Biochemist: The target is the Toprim domain of ribonuclease M5 from Fusobacterium nucleatum subsp. nucleatum.

Target sequence: KEVIVVEGKDDISAVKNAVDAEVFQVNGHAVRKNKSIEILKLAYENKGLIILTDPDYAGEEIRKYLCKHFPNAKNAYISRVSGTK

Starting nanobody, numbered sequentially along the chain: EVQLVESGGGVVQPGGSLRLSCAASGFTISRNRMYWYRQAAGIERELIASISRSGEAMYVKSVKGRFTISRDNSENTMYLQMNSLRAEDTGLYYCAKLRADSGGDYVLTGGDELYWGQGTLVTVSS

Structural biologist: All the structures and binding effects here are computed, and only experiments could confirm them.

Biochemist: The first round makes M58→N in the binder's CDR2. What happens?

Structural biologist: It is predicted to bind far worse. Methionine lies against L42, A43, N46 and K47 on a target helix, and with asparagine the binder cannot be placed reliably. A shorter, polar side chain probably cannot cover that partly greasy surface. M58 stays.

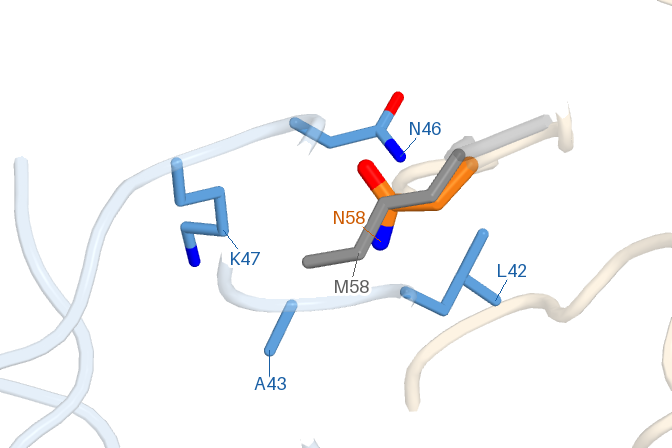
M58→N beside target L42, A43, N46 and K47, with the old side chain gray, the new one orange and target residues blue. Dashes in these pictures mark polar contacts in a single prediction; the discussion ignores those that don't recur across predictions.

Biochemist: What about G110→D, in CDR3?

Structural biologist: Predicted binding is about the same. Glycine only grazes the target's A30, K33, K35 and S36, and aspartate makes no lasting contact, despite those lysines. The starting sequence remains the best design so far.

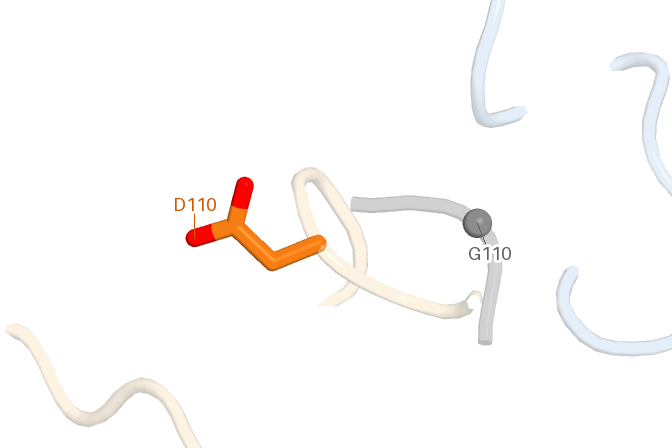
G110→D, with the old binder laid onto the new pose and no target residue close enough to draw.

Biochemist: And S102→R, in the same loop?

Structural biologist: That too is predicted to bind about as well. Serine just brushes the target's K9, and arginine finds no steady partner for all its reach. The position seems peripheral, and serine stays.

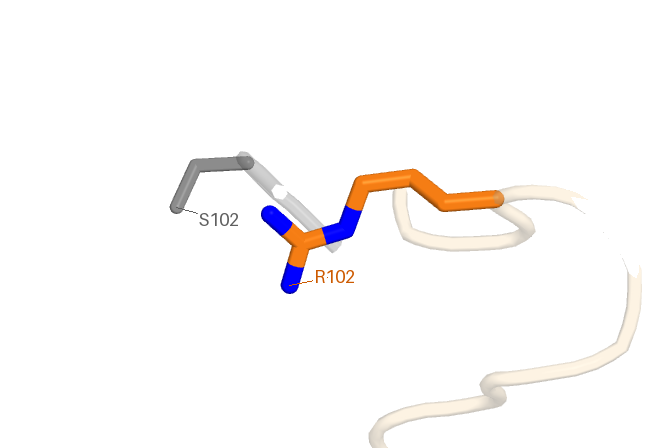
S102→R, with the old binder overlaid on the new pose.

Biochemist: Back at position 58, how does M58→G fare?

Structural biologist: It is predicted to bind far worse. Glycine removes the side chain that covers the target's L42, A43, N46 and K47, and no trustworthy bound arrangement emerges. Together with the asparagine result, this suggests that methionine is an anchor, and it is retained.

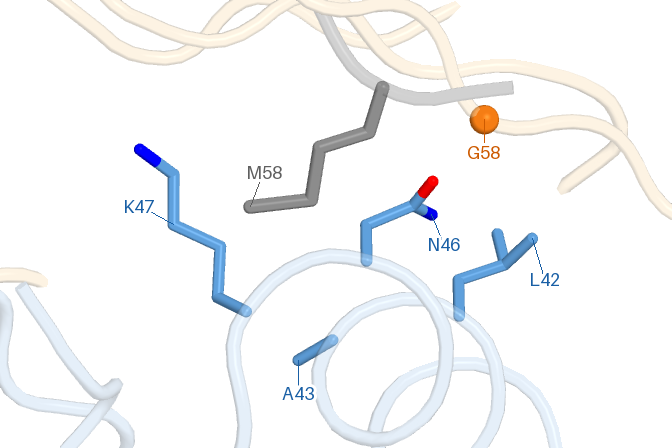
M58→G beside target L42, A43, N46 and K47.

Biochemist: What does D105→Y do in CDR3?

Structural biologist: This variant is predicted to bind better. Aspartate touches the target's I12 and forms a salt bridge with K16. Tyrosine gives up the charge pair but rests against I12, K16, V23 and Q25, and hydrogen bonds to Q25. Nearby, binder G104 gains a backbone hydrogen bond with target V23, while binder Y106 now touches and hydrogen bonds to target E22.

The ring spans a target helix and strand, which may settle the neighbouring loop residues too. This becomes the best design so far.

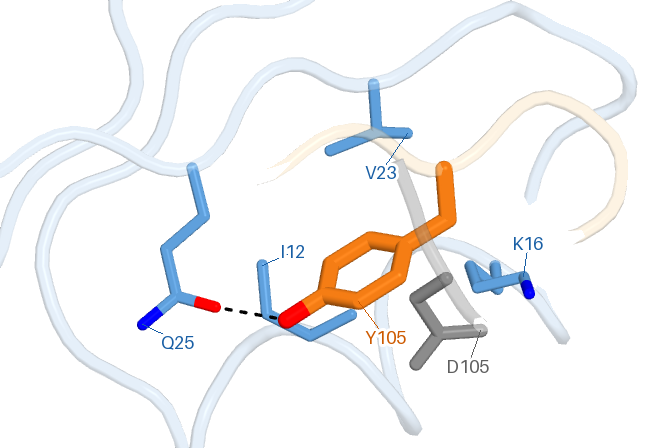
D105→Y among target I12, K16, V23 and Q25, with the old binder laid onto the new pose.

Biochemist: With Y105 in place, what comes of G104→F next door?

Structural biologist: The design is predicted to bind worse. Glycine's backbone bonds to that of target V23, whereas phenylalanine holds no stable contact. The loop may need glycine's small size or backbone freedom here, so G104 is kept.

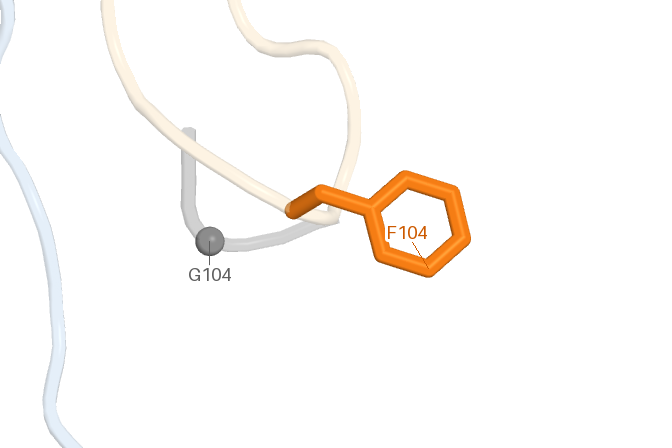
G104→F, with the old binder superimposed on the new pose.

Biochemist: Further along CDR3, what about G111→D?

Structural biologist: It is predicted to bind better. Glycine has no persistent contact, but aspartate sits against H29 in a target loop and hydrogen bonds to it. A carboxylate is a good acceptor for histidine, so this plausibly adds a foothold. D111 joins Y105 in the best design so far.

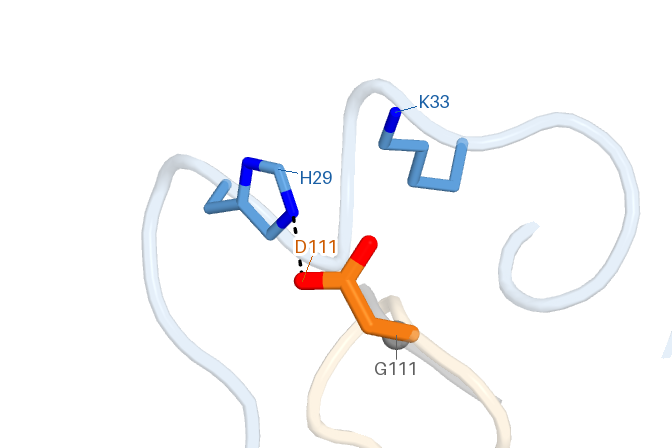
G111→D near target H29 and K33.

Biochemist: How does G104→F behave on that new background?

Structural biologist: Again it is predicted to bind worse. This time phenylalanine keeps the backbone bond with target V23 and leans on E22, while binder D111 gains a salt bridge to target K33. Those contacts look helpful and do not explain the loss. Glycine stays.

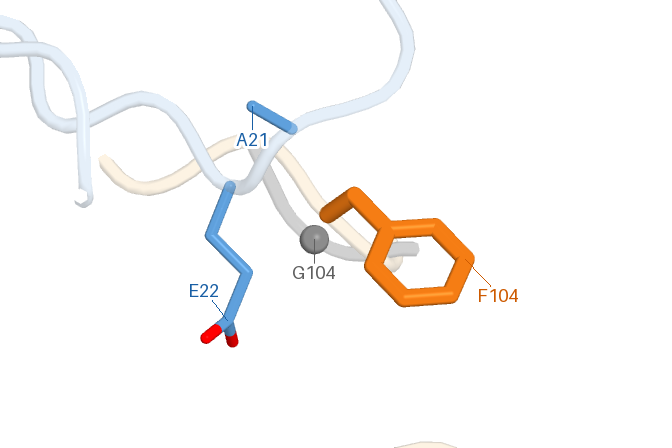
G104→F beside target A21 and E22.

Biochemist: What happens with L108→Y, also in CDR3?

Structural biologist: That design is predicted to bind far worse. Leucine nestles among the target's F24, V26, S36, I39 and L40, and its backbone pairs with Q25. Tyrosine retains only the S36 contact. Hydrogen bonds from binder G104, Y105 and D111 to target V23, Q25 and H29, respectively, also disappear.

The hydrophobic patch between strand and helix seems to fit leucine, and a longer, rigid ring with a polar tip probably displaces the loop. L108 is kept.

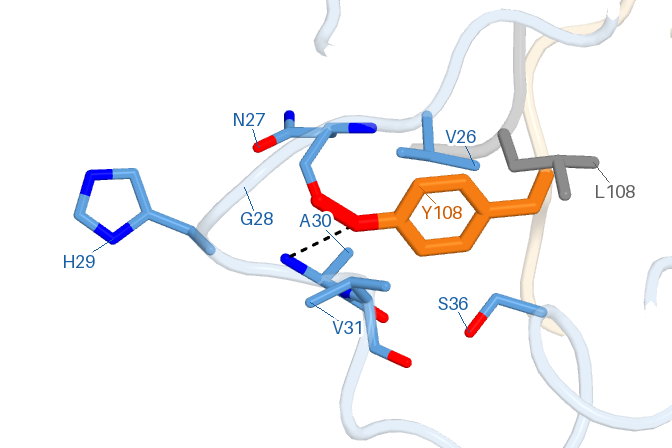
L108→Y with target V26, N27, G28, H29, A30, V31 and S36.

Biochemist: And a smaller side chain at 104, with G104→A?

Structural biologist: Alanine is predicted to make the design bind far worse. It loses the backbone bond with target V23 and only skims K16. Binder Y105 also loses its bond to target Q25, and a new one from binder E113 to the backbone of target S36 does not compensate. Since small and large replacements both suffer, glycine's backbone freedom may be what matters. It stays.

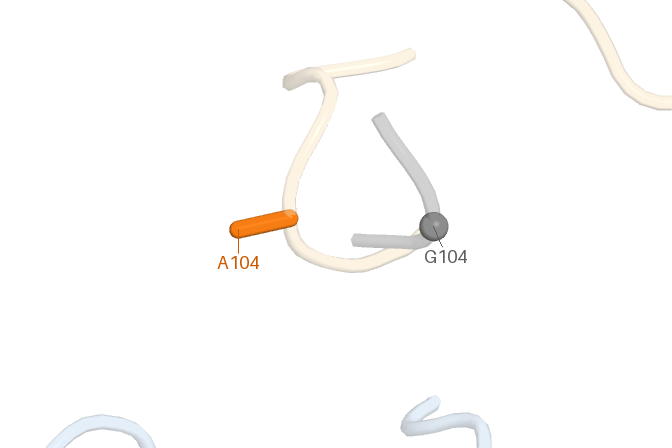
G104→A, with the old binder laid onto the new pose.

Biochemist: Over in CDR2, what does S50→I give?

Structural biologist: A design predicted to bind far worse. Serine scarcely reaches target L42, while isoleucine presses against it. Binder R33 also gains contact with target F24 and a hydrogen bond to the V23 backbone. However, binder G104, Y105 and Y106 lose their respective hydrogen bonds to target V23, Q25 and E22. The added bulk may shift the binder at CDR3's expense, and serine remains.

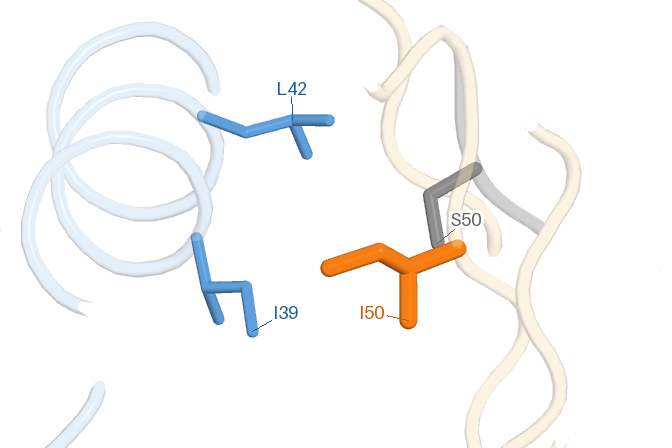
S50→I beside target I39 and L42.

Biochemist: How about Y59→L, also in CDR2?

Structural biologist: Predicted binding is essentially unchanged. Both residues hydrogen bond to target N46 through their backbone, which probably explains why the side chain matters little. The change is not carried forward.

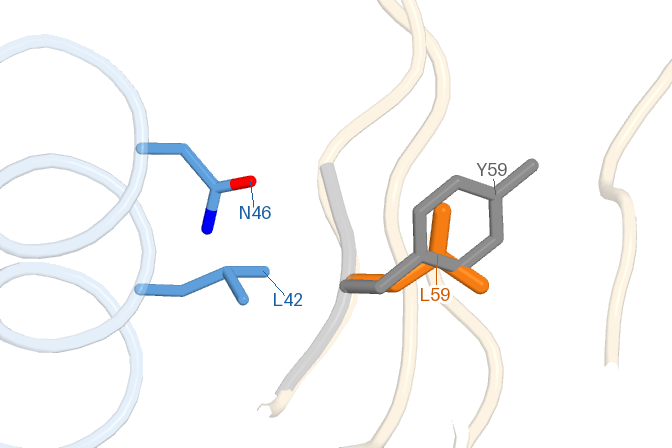
Y59→L near target L42 and N46.

Biochemist: What is the result of I29→F, in CDR1?

Structural biologist: It is predicted to bind better. Neither residue makes a sustained contact with the target, so the contacts offer no explanation. Phenylalanine might support CDR1 by packing within the nanobody, but that is conjecture. The best design so far now carries F29, Y105 and D111.

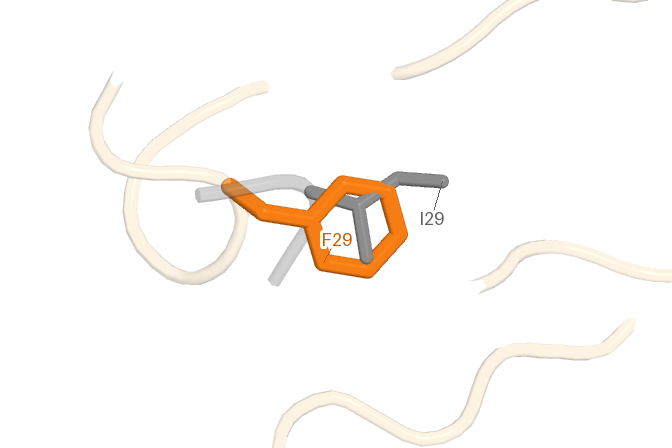
I29→F, with no target residue close enough to draw.

Biochemist: Returning to CDR3, what about Y106→W?

Structural biologist: This one is predicted to bind far worse. Tryptophan preserves the packing against target E22 and F24 and the backbone pairing with V23 and Q25. But tyrosine's hydrogen bond to E22 goes, as does the bond between binder G104 and target V23. The site seems to favor tyrosine's hydroxyl and narrower ring, so Y106 stays.

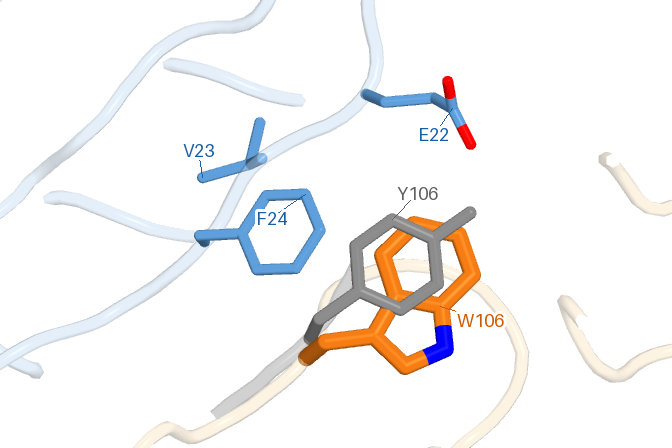
Y106→W against target E22, V23 and F24.

Biochemist: And the same swap one position earlier, Y105→W?

Structural biologist: It is predicted to bind about equally well. Either ring covers the target's I12, K16 and V23. Tryptophan also hydrogen bonds to Q25, which tyrosine no longer does in the best design so far, but that brings no clear benefit. Aromatic coverage appears to be the main need, and tyrosine is retained.

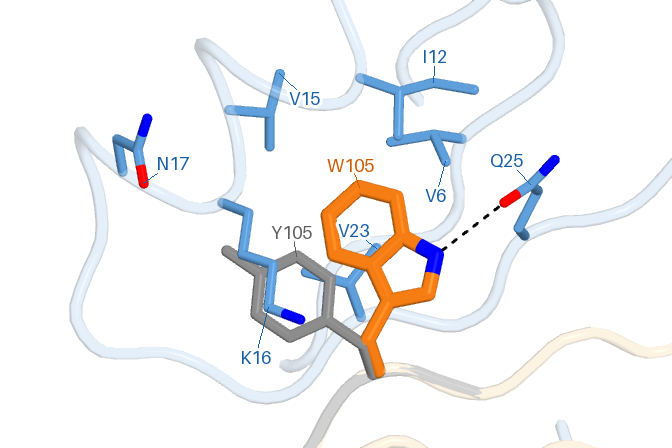
Y105→W among target residues including I12, K16, V23 and Q25.

Biochemist: What if that position returns to its starting residue, with Y105→D?

Structural biologist: Then the design is predicted to bind far worse. Aspartate restores the salt bridge with target K16 but loses the packing against I12, K16 and V23, and binder G104 lets go of the V23 backbone. An exposed charge pair apparently cannot replace a ring covering nonpolar surface. Y105 stays.

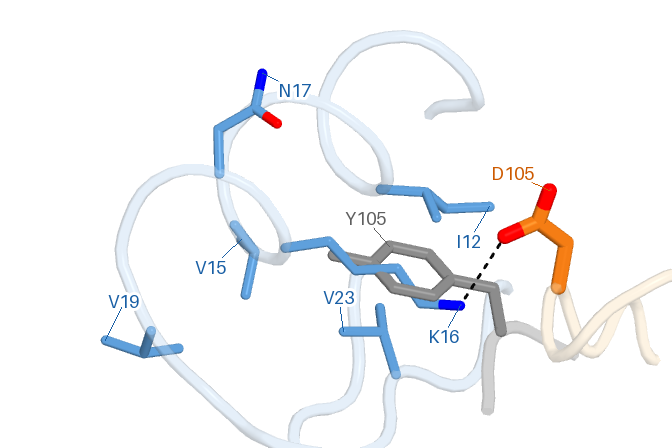
Y105→D among target residues including I12, K16 and V23.

Biochemist: How does Y35→P, in CDR1, turn out?

Structural biologist: It is predicted to bind far worse. Tyrosine rests on target I39, and the proline variant has no dependable docking position. Proline removes both the aromatic ring and a backbone hydrogen bond donor, so the damage could involve the nanobody's own fold as well as the contact. Tyrosine is kept.

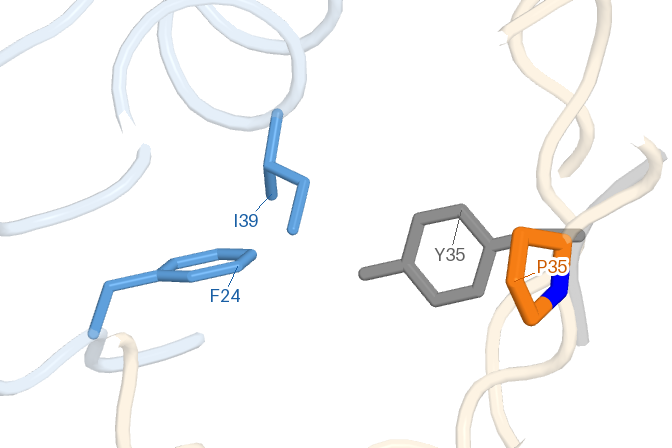
Y35→P near target F24 and I39.

Biochemist: And R33→Y, in the same CDR?

Structural biologist: That variant is also predicted to bind far worse. Arginine forms a salt bridge with target E22, which tyrosine merely touches. Binder R53 takes over the charge pairing but comes close to the similarly charged target K16. Binder G104 switches its backbone bond from target V23 to K16, binder Y105 comes off K16, and framework L47 loses its backbone bond to target E38. R33 probably helps align the whole interface, and it stays.

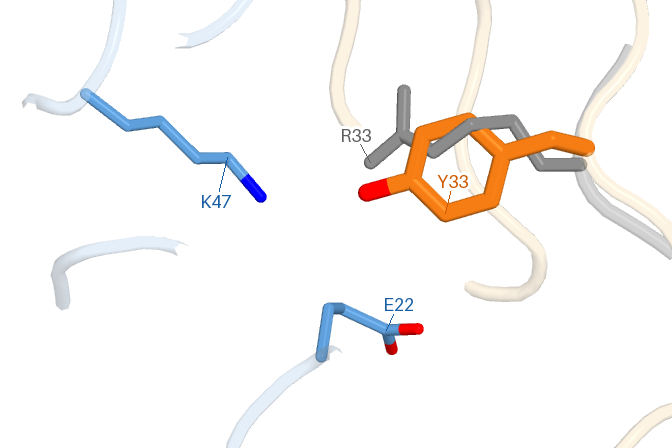
R33→Y with target E22 and K47.

Biochemist: Which design is best overall?

Structural biologist: The one with I29→F + D105→Y + G111→D. It is predicted to bind far better than the start, and its interface is modelled with confidence.

Its sequence is: EVQLVESGGGVVQPGGSLRLSCAASGFTFSRNRMYWYRQAAGIERELIASISRSGEAMYVKSVKGRFTISRDNSENTMYLQMNSLRAEDTGLYYCAKLRADSGGYYVLTGDDELYWGQGTLVTVSS

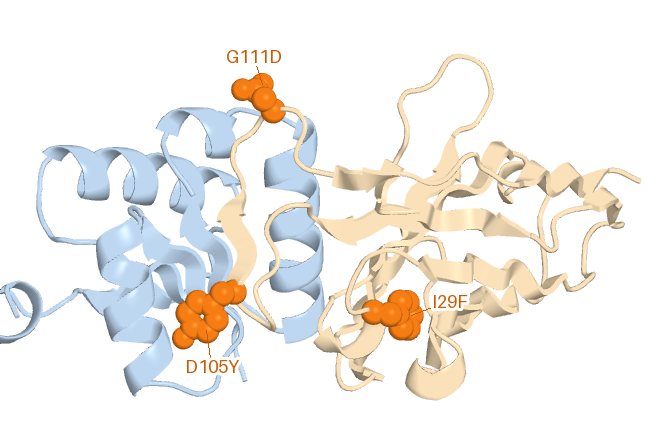
The whole final complex, with the target pale blue, the binder pale orange and side chains that differ from the start as orange spheres.

Biochemist: So what does this target want from a binder?

Structural biologist: The predictions favor a CDR3 that pairs its backbone with the target strand at V23 and Q25. In that binder loop, they favor glycine at 104, tyrosine or tryptophan at 105, tyrosine at 106 to reach target E22, and leucine at 108 for the hydrophobic patch. Aspartate at 111 adds a polar contact with target H29.

Elsewhere on the binder, they favor M58 and Y35 against the target helix, a positive R33 opposite target E22, and phenylalanine at 29 for reasons the contacts leave open. Binder positions 59, 102 and 110 are indifferent to the changes tried.

They argue against replacing the binder's G104, adding bulk at 50, 106 or 108, shortening M58, or placing aspartate at 105, proline at 35 or tyrosine at 33. A new contact is expected to be a poor trade if it loosens CDR3 from the target strand.